A leucine on one of the target's helices lies in the middle of this binding site, with a valine nearby and a polar loop just beyond. The target is a helix-turn-helix transcriptional regulator from Oscillospiraceae, and the binder is a 92-residue minibinder. Every structure and binding outcome here is computed from modelled interfaces, not measured.

The target sequence is: MGTKTIGVVIKRFREKQRLSQEVLSGLANIDRSHLSKIELGLRSPTVNVLYKIADALNIKASDILIEAEKEECEEECLDKSAHKNRS

The starting binder is: SNAAEEIARMLKKLRNKLKKTIKQPDIDPISLKKLKQLIKQQEKLSKKIKKLKKDPKIRKKAKEYKKSLQRLQRAVKVVVKEVKAYQAALQQ

This is the structural model for those sequences.
């Protein structure tokens, strides 16, 4: 699971709920700078941190993982189509 | 022990601020949801402090729990500011 993909998905859920990084990180009990680095893809969340973020978002950690898997599958499918269409 | 008592005292002040804020009129639905979430987190941390208050190991965790309190305080400050901005906009 790519660090960048998980960060994009977390940011998407946070913005959908109209939460600032300061509010979400406070609810999740992590540093705001840590959340920022996760969302930018500069750091991978540990399983514990992922559960904290999911709880703060009132969703399951599996919801984040499912969306991240969808995002990676779409990227992979686009790359495979682009590769096949290159002639 | 003194660190645990100080954190507990500050958590009580934070709970009082949250309760006072949530009882105000004219709170937008998004901020109301955020306030309810923050109240739950304040209660969760308060329970952790109560469980460990008499434990000698609390001094080893005091720094961690103080960081948790500070993160919660900052989040509350942001939401209170958002509530005040909404209320001010209604009066214009």
């Amino acid at each position: 699971m790519g660090t960048k993909t998980i960060g994009v998905v977390i940011k998407r859920f946070r913005e959908k709920q109209r939460l600032s990084q300061e509010v979400l990180s406070g609810l999740a009990n992590i540093d705001r700078s840590h959340l920022s680095k996760i969302e930018l893809g500069l750091r991978s969340p540990t399983v514990n941190v992922l559960y904290k973020i999911a709880d703060a978002l009132n969703i399951k950690a599996s919801d984040i993982l499912i969306e991240a898997e969808k995002e990676e599958c779409e990227e992979e499918c686009l790359d495979k189509s682009a590769h096949k269409n290159r002639s | 022990s003194n660190a645990a008592e100080e954190i507990a005292r500050m958590l009580k002040k934070l709970r009082n601020k949250l309760k006072k804020t949530i009882k105000q009129p004219d709170i937008d639905p998004i901020s109301l949801k955020k306030l309810k979430q923050l109240i739950k987190q304040q209660e969760k941390l308060s329970k952790k402090i109560k469980k460990l208050k008499k434990d000698p190991k609390i001094r080893k965790k005091a720094k961690e729990y103080k960081k948790s309190l500070q993160r919660l305080q900052r989040a509350v400050k942001v939401v209170v500011k958002e509530v005040k901005a909404y209320q001010a906009a209604l009066q214009q």

That leucine is the target's L27. From the binder's second helix, Q37, L38 and Q41 gather against it, and Q37 also hydrogen-bonds to the backbone of target A56. Binder I30 and K34 meet target R18 and L19, while binder K44 forms a salt bridge with target D55.

From the binder's third helix, R74, A75, V78 and V79 cover target E22 and V23. Binder S68 and R71 hydrogen-bond to N29 in the target's loop, where R71 also lies along I30 and pairs with D31. Each variant is compared with its parent, the best design so far.

What is the verdict on Q37N with Q41D: tighter, looser or the same? Far looser, by prediction. Both glutamines rest on target L27 in the parent, and the variant cannot be placed reliably on the target. Shorter polar side chains, one now charged, probably make poor partners for a leucine.

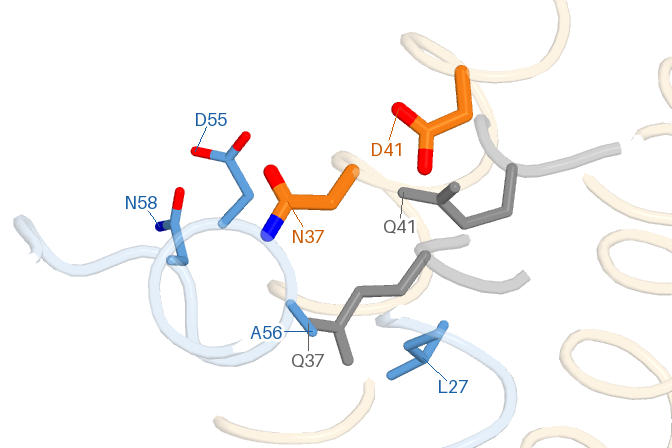
Q37N and Q41D near target L27, D55 and A56, with old side chains gray, new ones orange and target residues blue. Dashes in these pictures mark polar contacts in a single prediction; only those that persist from model to model count as bonds in the text.

Is the variant with Q37S and Q41W worth pursuing? No, it is predicted to bind worse. The same contacts with target L27 are at stake, and again no dependable complex emerges. Serine may be too short or tryptophan too bulky, but the pair cannot tell us which.

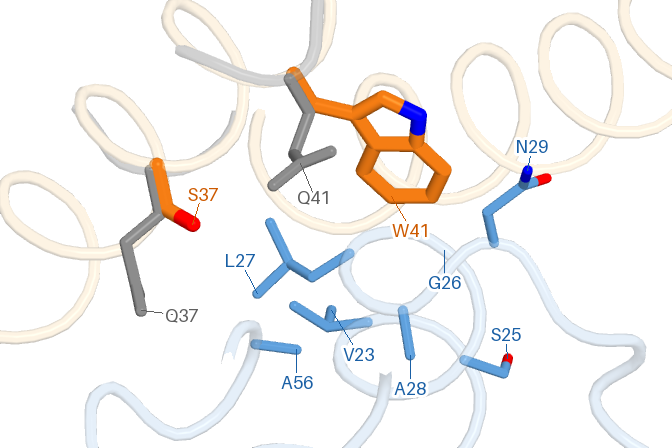
Q37S and Q41W, laid onto the parent's pose, near target G26, L27 and A56.

What do L38F and R71Q do to the interaction? They are expected to loosen it greatly. Binder L38 sits against target L27 and R71 spans the target's loop; with both changed, the binding position is uncertain. Glutamine cannot form the salt bridge to target D31, and phenylalanine may crowd the site.

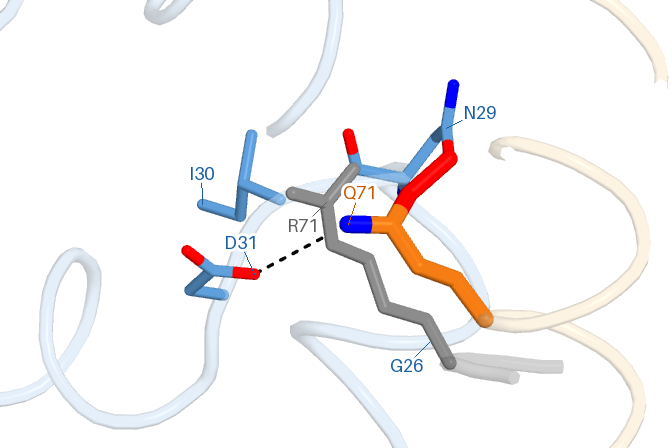
R71Q beside target N29, I30 and D31.

How would you characterise the effect of Y86R? Neutral: predicted binding is about unaltered, and the parent stays. Late in the binder's third helix, neither tyrosine nor arginine keeps hold of the target, which probably explains why so large a chemical change matters so little.

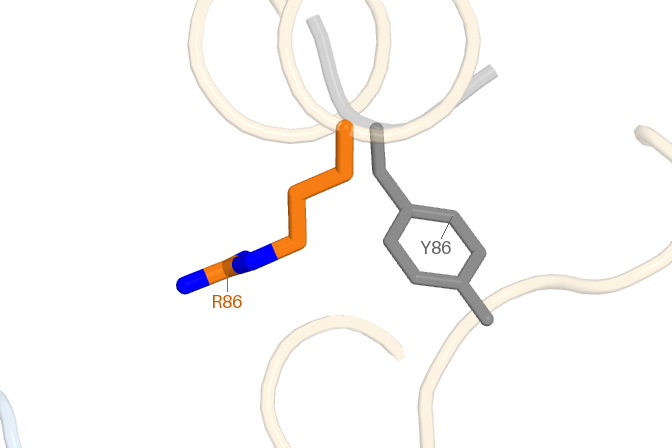
Y86R, with no target residue close enough to draw.

Would R71N hurt how this binder sticks? Yes, it is predicted to hurt. Arginine offers the target's loop a long surface, hydrogen-bond donors and a positive charge opposite D31, whereas the asparagine variant has no trustworthy placement. This lone mutation suggests that polarity is not enough without reach or charge.

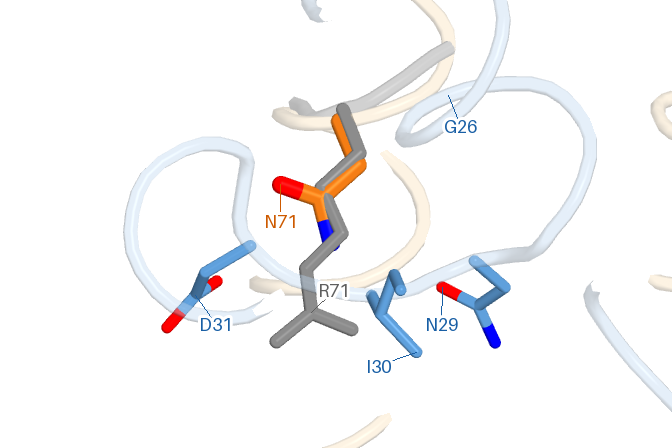
R71N beside target N29, I30 and D31.

What happens to complex formation with R71A and A75L? It is predicted to be strongly disfavoured, with no convincing bound arrangement. Alanine removes the group that engages target N29 and D31. Binder A75 lies against target V23, where leucine may lack room, though its effect is not isolated.

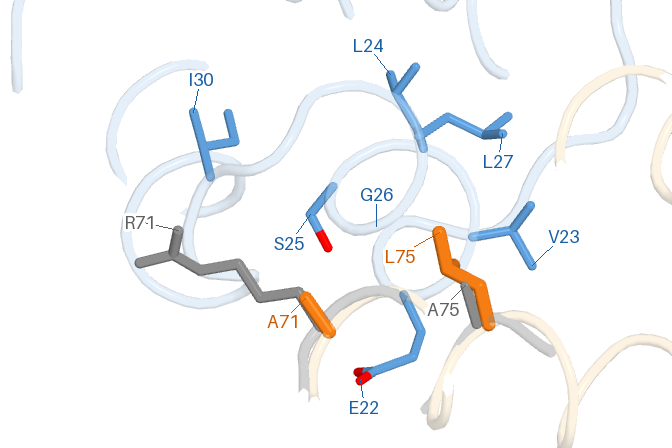
R71A and A75L, laid onto the parent's pose, near target V23, G26 and I30.

Tighter, looser or the same with Q37M and Y65F? Much tighter in the model, and this variant becomes the parent. Binder M37 still leans on target L27 but gives up the hydrogen bond to A56, and binder R71 loses its bond to the backbone of target N29. Methionine's flexible, nonpolar chain plausibly suits leucine better than an amide does. Position 65, in the third helix, has no lasting target contact before or after, yet it may share the credit.

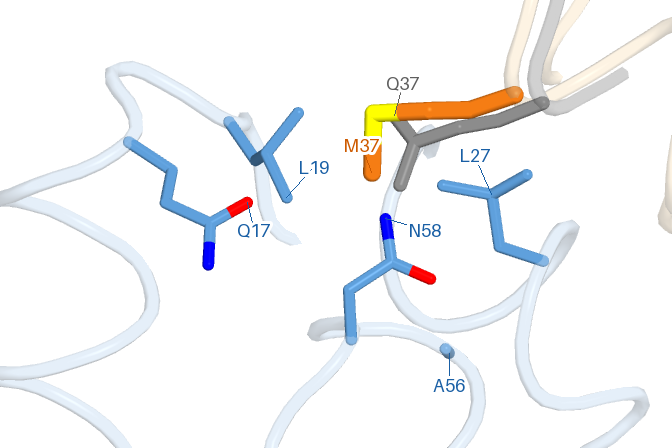
Q37M among target L19, L27 and A56.

Is Q41W with L72T worth taking further? No, computed binding is far worse. In the parent, binder Q41 meets target L27 and binder L72 grazes target G26; the variant finds no reliable fit. Tryptophan could be too large here, and threonine, branched close to the backbone, could weaken the third helix.

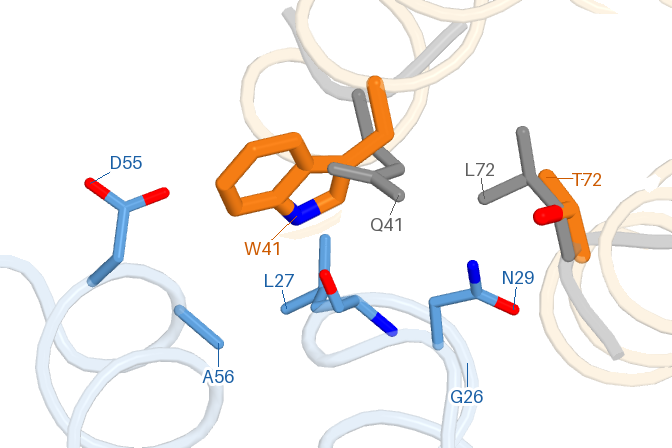
Q41W and L72T, laid onto the parent's pose, near target G26, L27 and D55.

Can you say what K44S with L72M does to the interaction? It loosens it sharply, according to the prediction. Serine loses the salt bridge to target D55, and methionine loses leucine's faint contact with target G26. The missing charge pair is a tempting explanation, but altered packing around binder position 72 could matter too.

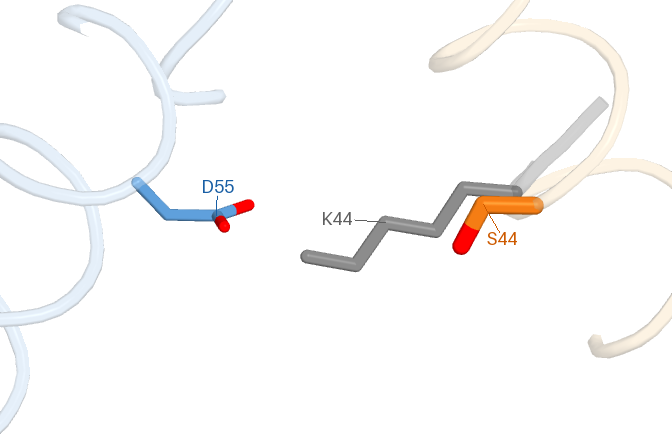
K44S opposite target D55.

How should we describe the effect of P25R with E64K? Favourable: predicted binding improves, and both mutations pass into the parent. Neither position 25, in a binder loop, nor 64, in the third helix, engages the target steadily in either form. Binder R71 regains its hydrogen bond to the backbone of target N29. The added positive charge may act indirectly, but the contacts do not settle the cause.

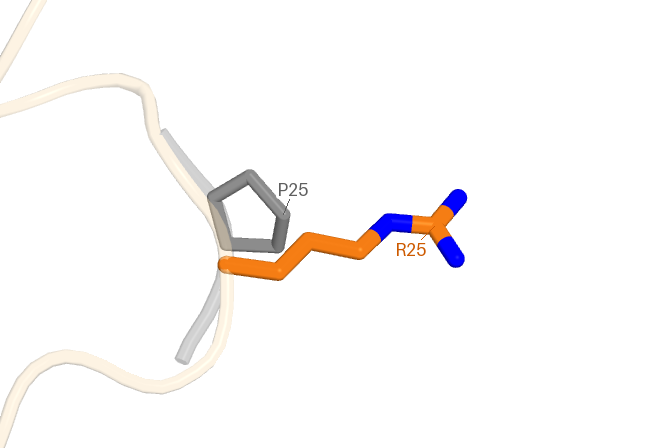
P25R, with no target residue within drawing range.

Would L72Y harm the binder's grip? Yes, it is predicted to hurt badly. Tyrosine, like leucine, only brushes target G26. Elsewhere, binder M37 gains contact with target L19 and binder Q41 bonds to the backbone of target L27, while R71 loses its backbone bond to target N29. That bond also vanishes in the improved Q37M and Y65F variant, so it is a weak explanation. Perhaps the larger ring disturbs how the binder's helices sit together.

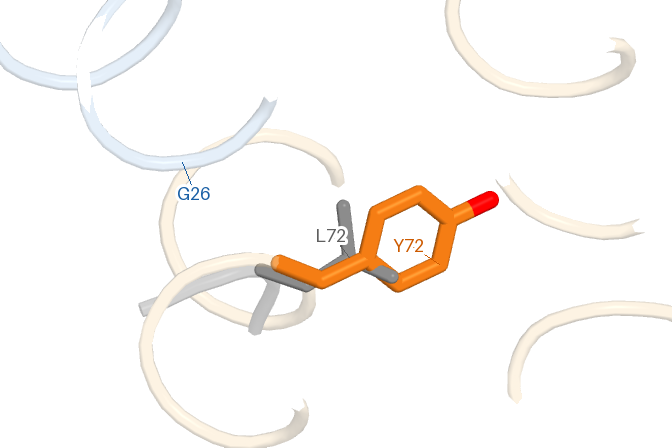
L72Y next to target G26.

Does R71N with L72V deserve pursuing? No, it is expected to bind far worse. Asparagine merely skims the target loop that arginine holds, and valine stays at the fringe of target G26. Binder K67 picks up a salt bridge with target D31, while binder R74 loses one with target E22. Supplying the charge from elsewhere apparently does not make up for these changes.

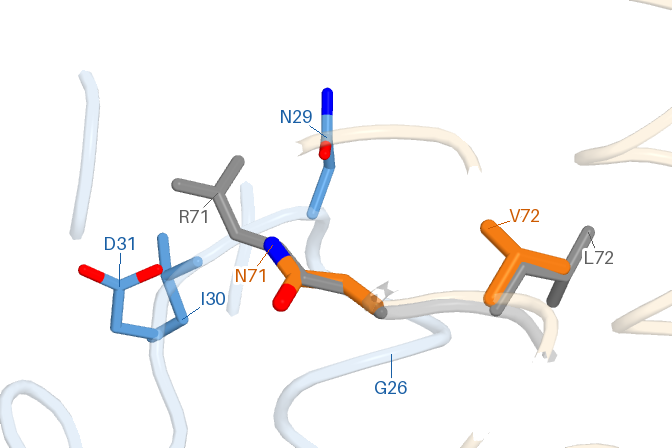
R71N and L72V near target G26, N29, I30 and D31.

What do K40G and R71H do to the interaction? They loosen it greatly in the model. Histidine hydrogen-bonds to target N29 and D31 and touches I30, but the salt bridge is gone. Glycine drops lysine's glancing contact with target N58 and may destabilise the binder's second helix. Binder R74 also lets go of target E22, although M37 reaches target L19. Either mutation could be responsible.

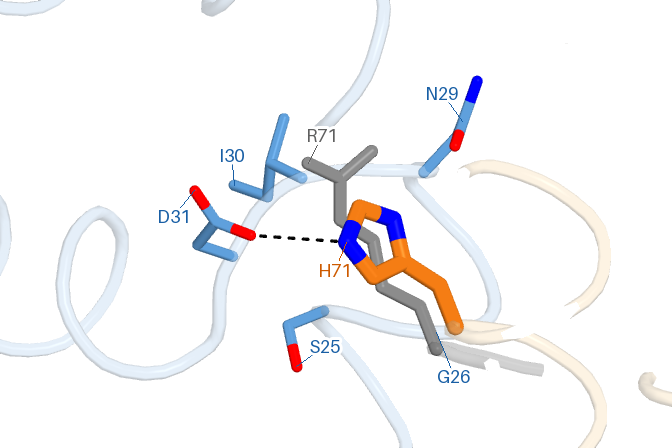
R71H beside target N29, I30 and D31.

How would you characterise I58A? Favourable: computed binding improves, and this variant becomes the parent. Neither isoleucine nor alanine at this third-helix position stays in touch with the target, so contacts do not explain the gain. Alanine's strong preference for helices is one possibility.

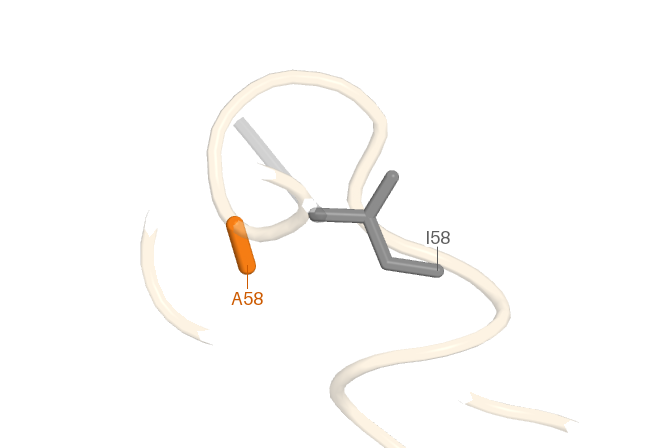
I58A, with the old binder laid onto the new pose and no target residue near enough to draw.

Would S68A hurt binding? No, the prediction shows no real effect, and the parent keeps its serine. That serine hydrogen-bonds to target N29, which alanine only just reaches. The bond seems dispensable, perhaps because binder R71 already engages the same asparagine.

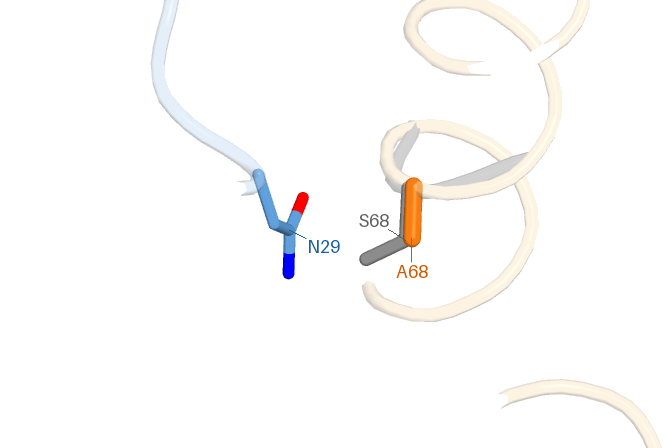
S68A next to target N29.

What do you expect of R74L with A75N for complex formation? It is predicted to be heavily disfavoured. Binder R74 and A75 lie against target E22 and V23 respectively, and the variant yields no credible docking. Leucine removes a positive charge beside a glutamate, and asparagine puts a larger, polar group against a valine; either could spoil the match.

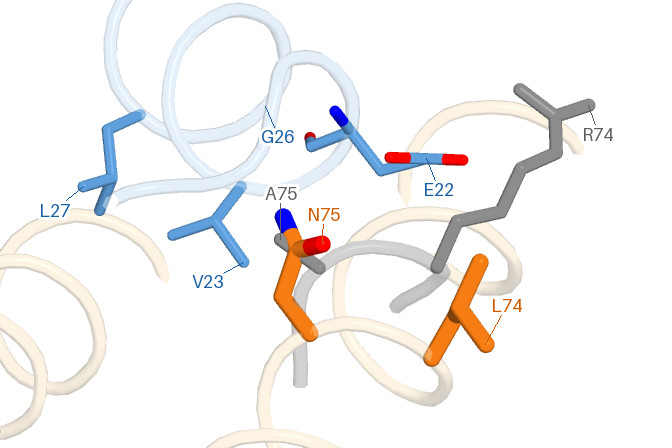
R74L and A75N near target E22 and V23.

The best design overall carries P25R, Q37M, I58A, E64K and Y65F. Its interface is confidently modelled, and it is predicted to bind far better than the start.

Its sequence is: SNAAEEIARMLKKLRNKLKKTIKQRDIDPISLKKLKMLIKQQEKLSKKIKKLKKDPKARKKAKKFKKSLQRLQRAVKVVVKEVKAYQAALQQ

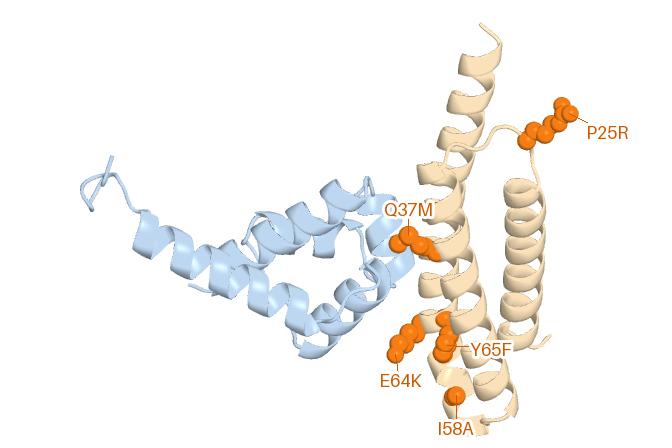
The final complex, with the target pale blue, the binder pale orange and side chains that differ from the start as orange spheres.

So what does this target want from a binder? The predictions favour covering target L27 with long or nonpolar side chains, here M37, L38 and Q41, flanked by I30 and K34 at target R18 and L19 and by a positive K44 at target D55. On the third helix they favour arginine at 71 for the target's N29 to D31 loop, and leucine at 72 despite its slight contact. The best design also keeps R74 beside target E22, with a small A75 and nonpolar V78 and V79 over target V23.

The predictions argue against shortening R71 or putting tyrosine at 72. From paired mutations only, they also discourage short polar residues at 37, aspartate or tryptophan at 41, loss of charge at 44 or 74, and bulk at 75. Positions 68 and 86 tolerate the changes tried, and positions away from the interface can still improve predicted binding.